# Mutations in a minibinder against a YdhG-like domain

The target was a YdhG-like domain-containing protein from Alphaproteobacteria.

Target sequence: MVQSKTSSVDEWLDGLAASDQPLFERLRAVCREELAGWDERMQWGMPGYGPPGRDNAVSFNRQKRHIAFYAGPTAIERFQDRLANLDCGKGCVRYRRADEVDFAVVRAMLRDIHARGGPMC

Starting minibinder: MKKERLAKKMEKFFDAFEEVDEGKLSVPEYIVKDALEEIIELIADGEEDAEEAIEALKEFFSKYSGASAEDIIKIVRILKEAFENQ

Computed backbone of the complex, before any changes:
Amino acid sequence: MVQSKTSSVDEWLDGLAASDQPLFERLRAVCREELAGWDERMQWGMPGYGPPGRDNAVSFNRQKRHIAFYAGPTAIERFQDRLANLDCGKGCVRYRRADEVDFAVVRAMLRDIHARGGPMC
Amino acid sequence: MKKERLAKKMEKFFDAFEEVDEGKLSVPEYIVKDALEEIIELIADGEEDAEEAIEALKEFFSKYSGASAEDIIKIVRILKEAFENQ
């Protein structure tokens, strides 16, 4: 018996625990909509999006204790007022639960990243 | 108490991490720091021992294109020393 290895975002989503799948499917859908024209691919062990032929500028993952949205330091700084009640690293938002994800803020961040051509750092 | 100890361990790890030559890492620094913070929290809670945390970190970095083995070894050494000094 031969098992397929995860090599695409589709396969990554299929391998998630069932409790995580609705959130990450929605996050993928929102990213695909707001980052139109960018490439979707696996990079650094996680799904992400970047300008054609370039490194991913947006990524997300299931970490053991949190849902990670990696938007880069510029986006986190620019949106700090709208992220004030969340646990943020320098380039990421950490959500403890799926219901902490405010997709209006996520969409606004994605539009900003898309317009600037990526986090650049 | 655990939170205070974790905060001190995180500062130690991030201070030591800044001494790694970041110009050789292809992975964005903020992704590396988030992954290290997660591993430090697991160690502080006692859910993983140092060897398991080091292997998890090696597996984490082996999935990233462009990360050099030398950079991974430096980070693993820093984490191992920090864990041994807790």

All structures and effects were computed by comparing predicted complexes, and none was measured.

## Binder helices 3 and 4 and neighbouring loops

D34E/L42Y/Y64L altered helices 3 and 4 of the starting design, which had no reliably modelled placement on the target. Applied to this binder, the mutations yielded a looser predicted binder. The mutant also lacked a dependable pose, so contacts offered no explanation, and it was set aside.

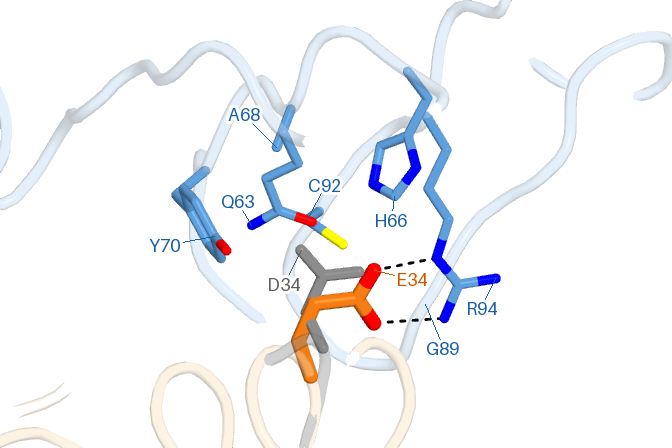
D34E near target His66, Tyr70 and Arg94, with the old side chain gray, the new one orange and target residues blue, as in all close-ups. The close-ups each come from a single predicted structure, whose polar contacts are dashed; the text goes by what most predictions agree on, which may be fewer bonds.

S26G/E47D changed two loop residues, neither with assignable contacts. The pair seemed to help predicted binding greatly and became the working design. In the pose that emerged, the Gly26 backbone hydrogen-bonded to target Trp44, and Asp47 formed a salt bridge with target Arg65. Glycine's flexibility and aspartate's shorter reach may have suited these sites, though their contributions were not separated.

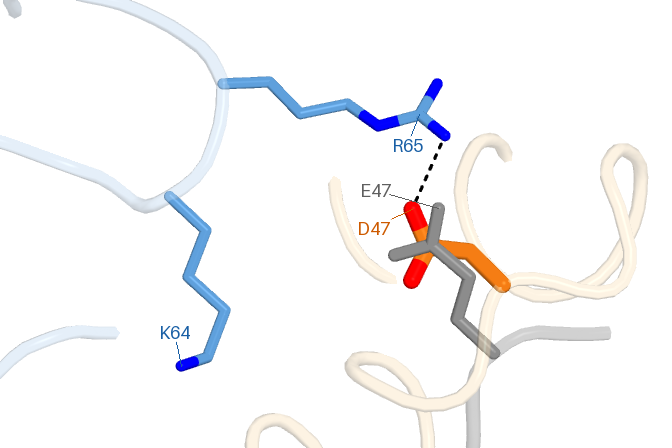
E47D beside target Lys64 and Arg65.

The E48P mutant, assessed next, replaced a loop glutamate that had no persistent target contact. Its predicted binding was stronger than that of the working design, which it replaced. Pro48 made no steady contact either, but binder Tyr64 gained a hydrogen bond to the backbone of target Gly45. Proline may have stiffened the loop leading into helix 4 and helped position that helix.

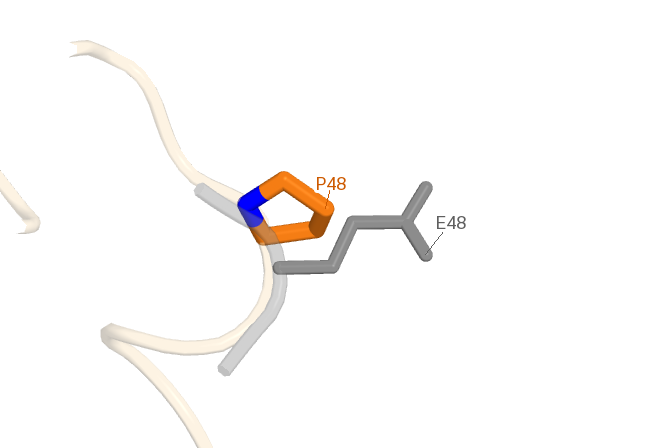
E48P, with no target residue close enough to draw.

E11Q/P28L changed Glu11, which lay off the interface, and Pro28, which rested against target Trp44. It yielded a much looser predicted binder and was dropped. Leu28 still met Trp44, but the Gly26 hydrogen bond was lost, as was the packing of binder Tyr30 against target Tyr70. The start of helix 3 may have been disturbed, though either mutation could have been responsible.

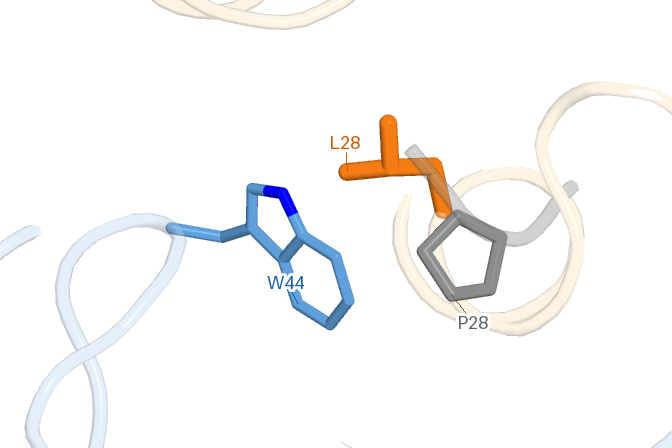
P28L beside target Trp44.

V27L/V32I/S65A enlarged Val27, which lay against target Trp44, and changed two binder residues without lasting contacts. The combination seemed to hurt predicted binding and was not kept. Leu27 preserved the Trp44 contact while Ile32 and Ala65 added none, leaving the decline unexplained.

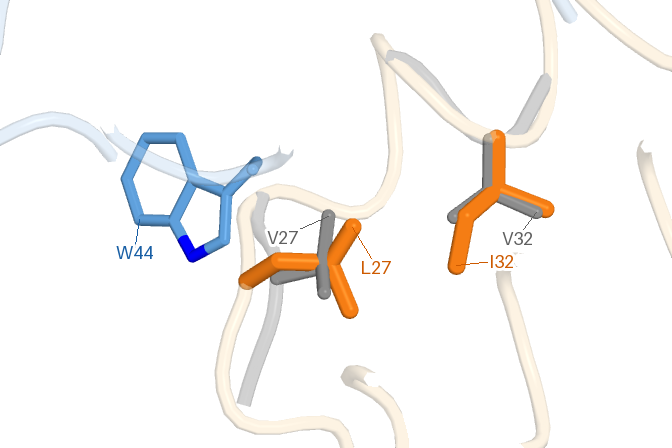
V27L and V32I, with target Trp44.

The V27L/A35M/L42M mutant combined the same leucine with changes at Ala35, which contacted target Met1, and Leu42, which contacted target Arg65. Its computed binding was stronger, making it the working design. Leu27 stayed on Trp44, Met35 grazed target Gln63, and Met42 lay against target Lys64 and Arg65. Binder Glu38 and Asp47 gained packing with Arg65, while contacts with target Met1 and Gln3 disappeared. A closer fit along the Lys64–Arg65 loop plausibly outweighed those losses, although no single mutation could be credited.

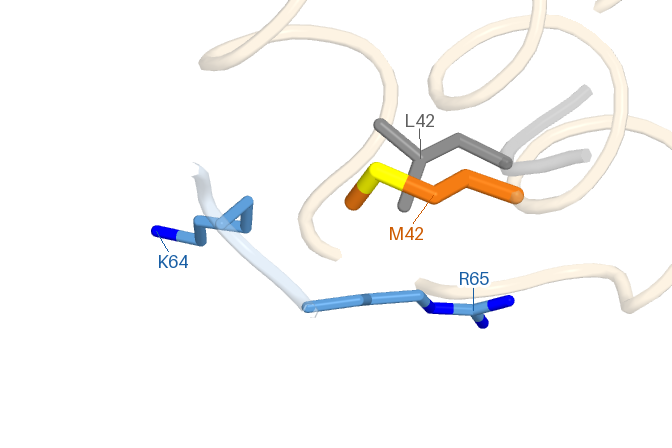
L42M beside target Lys64 and Arg65.

## The target-facing side of helix 3

G26N/L27E/E41K replaced Gly26, which now only brushed target Trp44, Leu27, which packed against it, and Glu41, which sat near the like-charged target Asp87. It yielded a far looser predicted binder with no reliable pose and was discarded. Putting a carboxylate where leucine had covered an aromatic ring was a plausible cause, although the other mutations may have contributed.

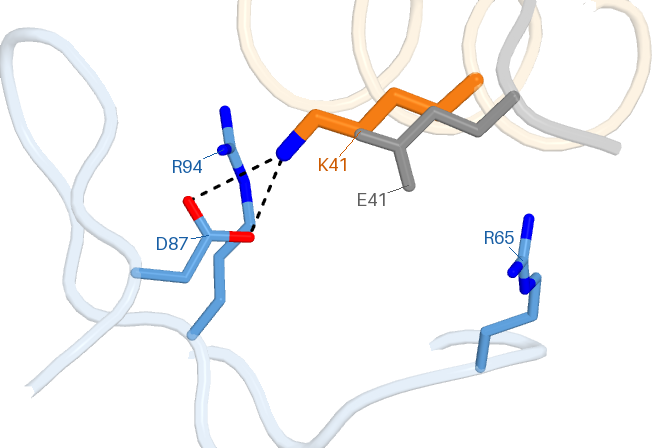
E41K near target Arg65, Asp87 and Arg94.

I31F/D34F/M35T altered the middle of helix 3. Ile31 had nestled against target Trp44, Met46 and Tyr70, while Met35 had only skimmed Gln63. Asp34 had hydrogen-bonded to target His66 and Tyr70, touched Cys92 and formed a salt bridge with Arg94. The mutations seemed to hurt predicted binding severely and were rejected. No dependable pose remained. Phenylalanine could supply none of the polar bonds of Asp34, and two new rings may have crowded the interface.

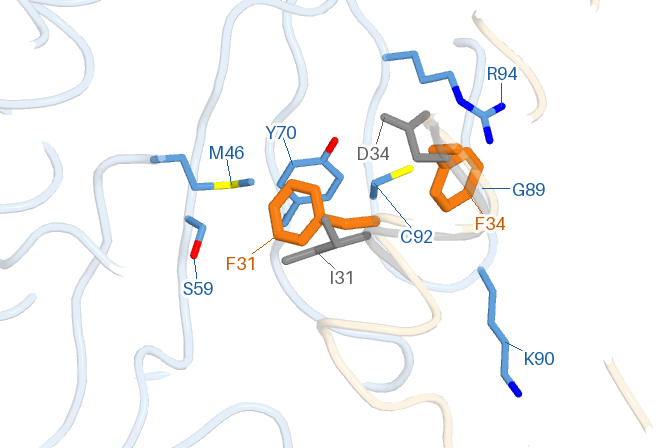
D34F and I31F laid onto the earlier design's pose, near target Met46, Tyr70, Cys92 and Arg94.

The E29K/D34E/E41K mutant lengthened Asp34 and reversed two charges: Glu29, paired with target Lys90, and Glu41, near target Asp87. Its predicted binding was much weaker, and the working design stood. Lys29 lost the salt bridge, and Lys41 paired with Asp87 but approached the positive Arg94. Glu34 kept the Arg94 bridge and reached the Lys90 backbone, yet gave up the hydrogen bonds to His66 and Tyr70. Binder Glu38 also lost its bonds to the backbone of target Lys64 and Arg65. New contacts apparently could not compensate for this disrupted network.

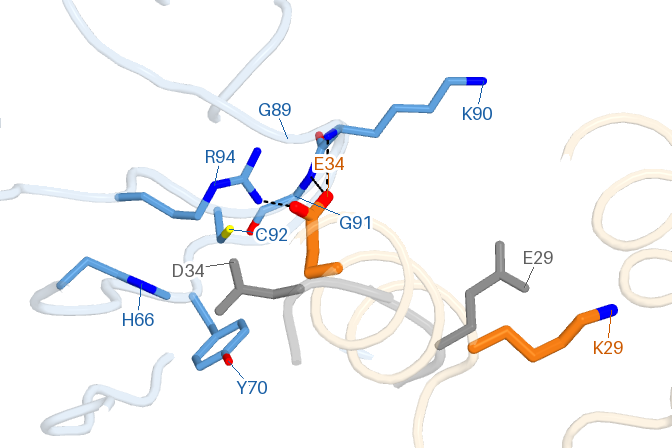
D34E and E29K near target His66, Tyr70, Lys90 and Arg94.

E38D/D47Y/Y64V changed three contacting residues. Glu38 had hydrogen-bonded to target His66 and the backbone of Lys64 and Arg65, Asp47 had paired with Arg65, and binder Tyr64 had lain against target Trp44 and Gly45. The result was a far looser predicted binder, which was not retained. The pose shifted, with Asp38 keeping a bond to His66 but trading the backbone bonds for an Arg94 salt bridge. Tyr47 touched Arg65 without pairing with its charge, and Val64 lost contact. Reduced reach at 38 and 64 and the missing charge at 47 could each have mattered.

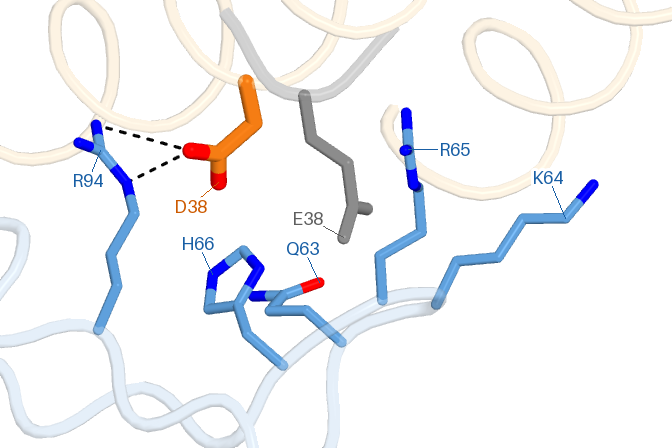
E38D near target Lys64, Arg65, His66 and Arg94.

P28L/A53S/F83Y revisited Pro28, still against target Trp44, alongside two residues with no steady contact. The set seemed to help predicted binding and became the working design. Leu28 remained on Trp44, Ser53 grazed target Lys64, and Tyr83 stayed off the interface. Binder Leu27 gained target Ala57, Val58 and Tyr70, while Glu29 lost its Lys90 bridge and Tyr30 lost Tyr70 and Gly72. Deeper seating of Leu27 may explain the gain. Since P28L had also appeared in a much weaker predicted binder, its value probably depended on the surrounding sequence.

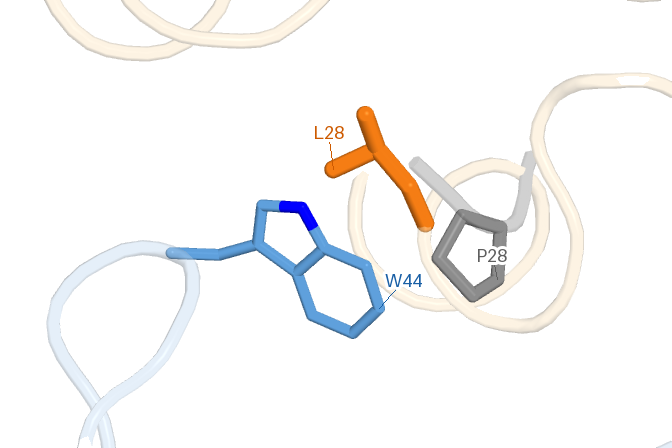
P28L next to target Trp44.

## Helix 4, the periphery and the Trp44 patch

The A67G mutant changed a binder loop alanine that had no regular target contact. Its predicted binding was weaker, so alanine was retained. Gly67 made no contact either, which suggested an indirect effect, perhaps extra flexibility in the loop following helix 4.

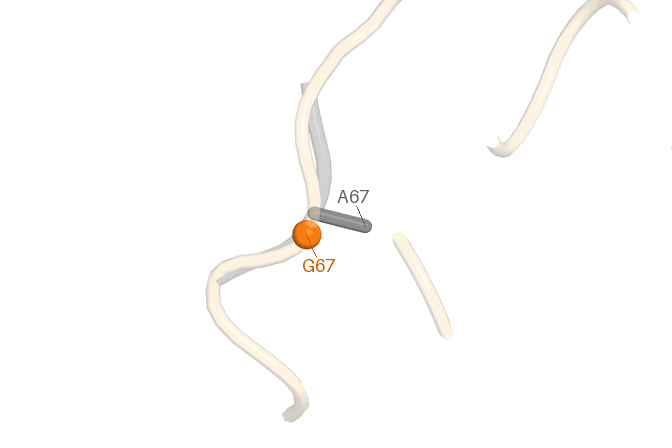
A67G, with no target residue within drawing range.

A56D/I73L changed two residues, in helices 4 and 5, that did not steadily touch the target. It yielded a predicted binder about equivalent to the working design and was not adopted. Leu73 stayed clear of the target. Asp56 formed a salt bridge with target Lys64, but binder Asp49 lost its own, so one acidic partner seemingly just replaced another.

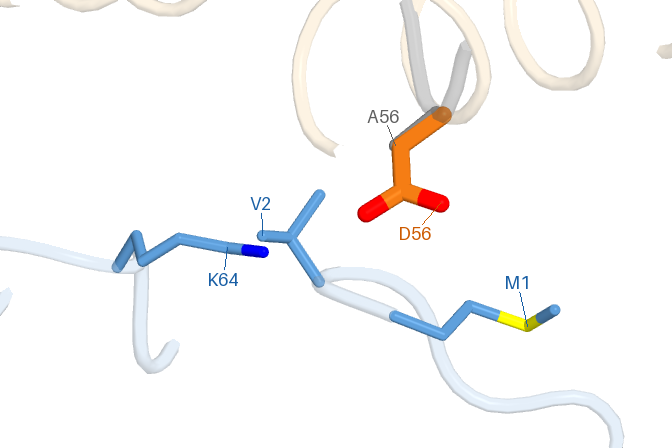
A56D near target Met1, Val2 and Lys64.

E18D/S68A altered a helix 2 glutamate and a loop serine, both off the interface. The pair seemed to hurt predicted binding and was dropped. Neither new residue engaged the target, so contacts did not account for the result.

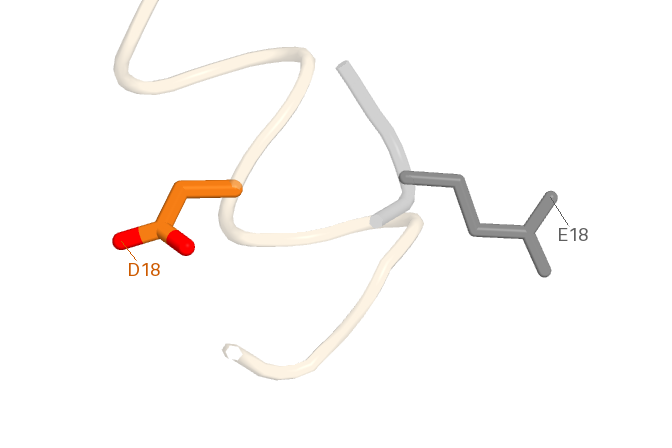
E18D, with the old binder laid onto the new pose and no target residue near enough to draw.

The A56D/S65A/E81K mutant again changed only binder residues lacking persistent contacts. Its computed binding was weaker than that of the working design, which stayed in place. Asp56 once more took target Lys64 from Asp49, while Ala65 and Lys81 made no contact. Because that exchange had earlier accompanied a neutral result, S65A or E81K was the likelier cause. Both mutants carrying S65A had declined, though it was never tested alone.

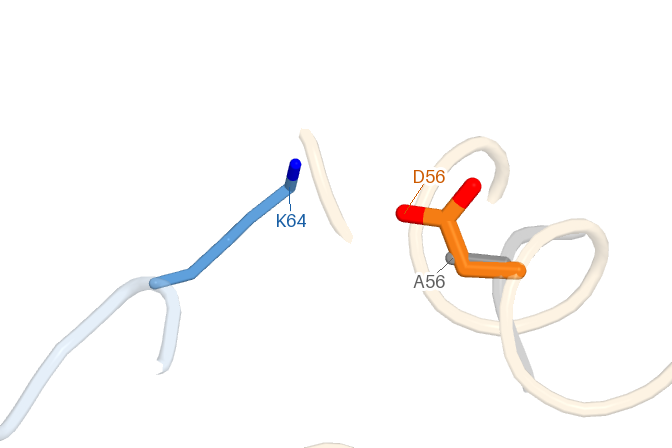
A56D beside target Lys64.

A67G/A82I paired the loop glycine with a change in helix 5, where Ala82 likewise had no target contact. It yielded a much looser predicted binder and was discarded. Neither new residue reached the target, although binder Glu41 gained a salt bridge with target Arg96. The drop exceeded that of A67G alone, suggesting that the bulkier Ile82 added a cost, possibly within the binder's fold.

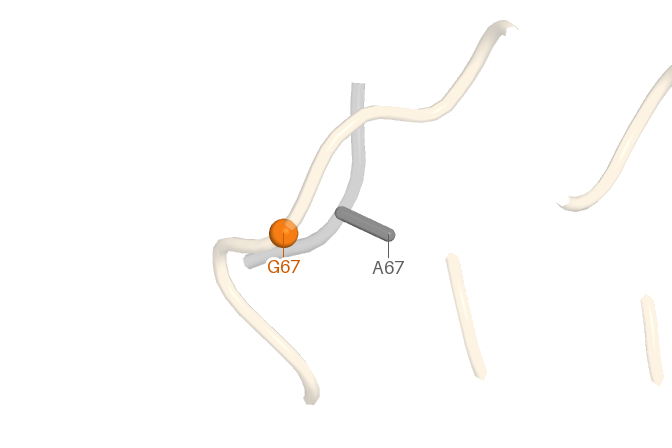
A67G, shown with no target residue close enough to include.

L28Y/I31V/D49W replaced Leu28, on target Trp44, Ile31, on Trp44, Met46 and Tyr70, and Asp49, paired with target Lys64. These mutations seemed to hurt predicted binding greatly and were not kept. Tyr28 still met Trp44, but the shorter Val31 did not, and Trp49 only brushed Lys64. Binder Phe60 lost target Met46, and binder Tyr64 lost its bond to target Gly45. Thinner hydrophobic packing and the missing salt bridge probably both contributed.

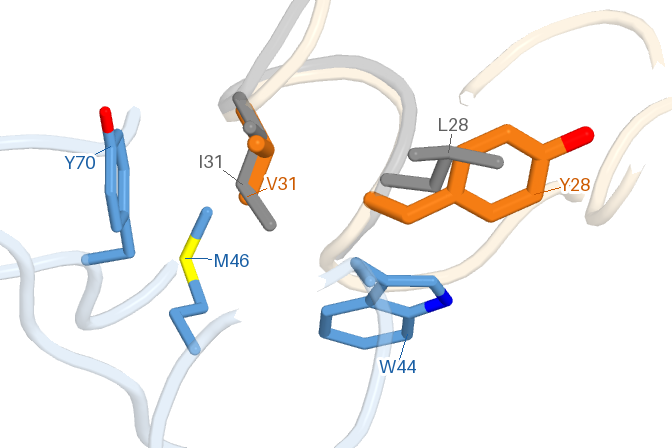
I31V and L28Y near target Trp44, Met46 and Tyr70.

The A44E/S62I mutant changed two binder residues without stable target contacts. Its predicted binding was weaker, and it was set aside. Neither new side chain engaged the target. Binder Glu41 gained salt bridges with target Arg65 and Arg96, while binder Lys33 approached the like-charged target Lys90. These mixed changes did not clearly explain the loss.

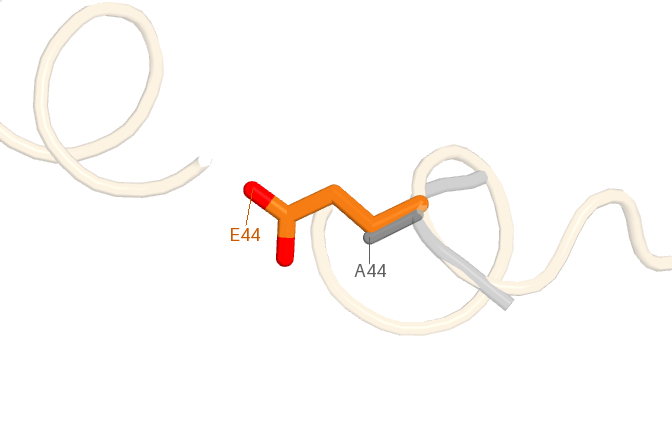
A44E, with no target residue near enough to show.

## The complex and the target's preferences

The best design carried S26G/V27L/P28L/A35M/L42M/E47D/E48P/A53S/F83Y. It had a confidently modelled interface and far stronger predicted binding than the start.

Final sequence: MKKERLAKKMEKFFDAFEEVDEGKLGLLEYIVKDMLEEIIEMIADGDPDAEESIEALKEFFSKYSGASAEDIIKIVRILKEAYENQ

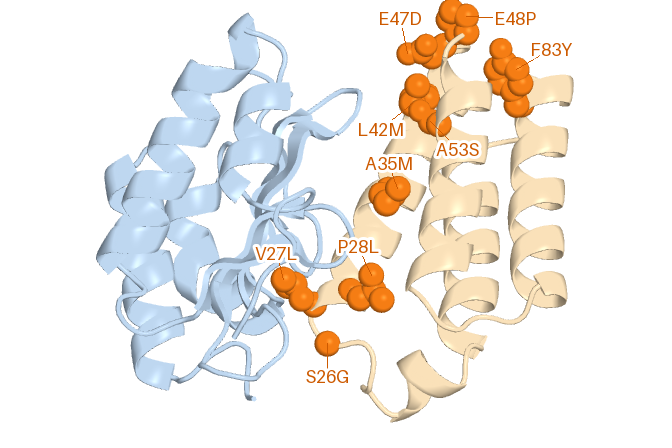
The final complex, with the target pale blue, the binder pale orange and side chains differing from the start as orange spheres.

The predictions favored hydrophobic cover for target Trp44, Met46 and Tyr70, supplied by binder Leu27, Leu28, Ile31, Phe60 and Tyr64, with Tyr30 resting on target Pro73, Lys90 and Gly91. Beside this patch, they favored acids of particular lengths: aspartate at binder position 34 for target His66, Tyr70 and Arg94, and glutamate at 38 for His66 and the Lys64–Arg65 backbone. Further binder acids met the target's basic residues, with Glu37 at Arg94, Asp45 and Asp47 at Arg65, and Asp49 and Glu52 at Lys64. Binder Met42 also packed along Arg65.

Away from the contacts, the predictions favored proline at binder position 48 and alanine over glycine at 67, the only choices tested singly. Evidence from combined mutations argued against a charge at 27, resizing residues 31, 34 or 38, a small side chain at 64, lysine at 29 or 41, and aromatic replacements for Asp47 or Asp49. An added salt bridge did not by itself signal better predicted binding, particularly when it only displaced an existing one.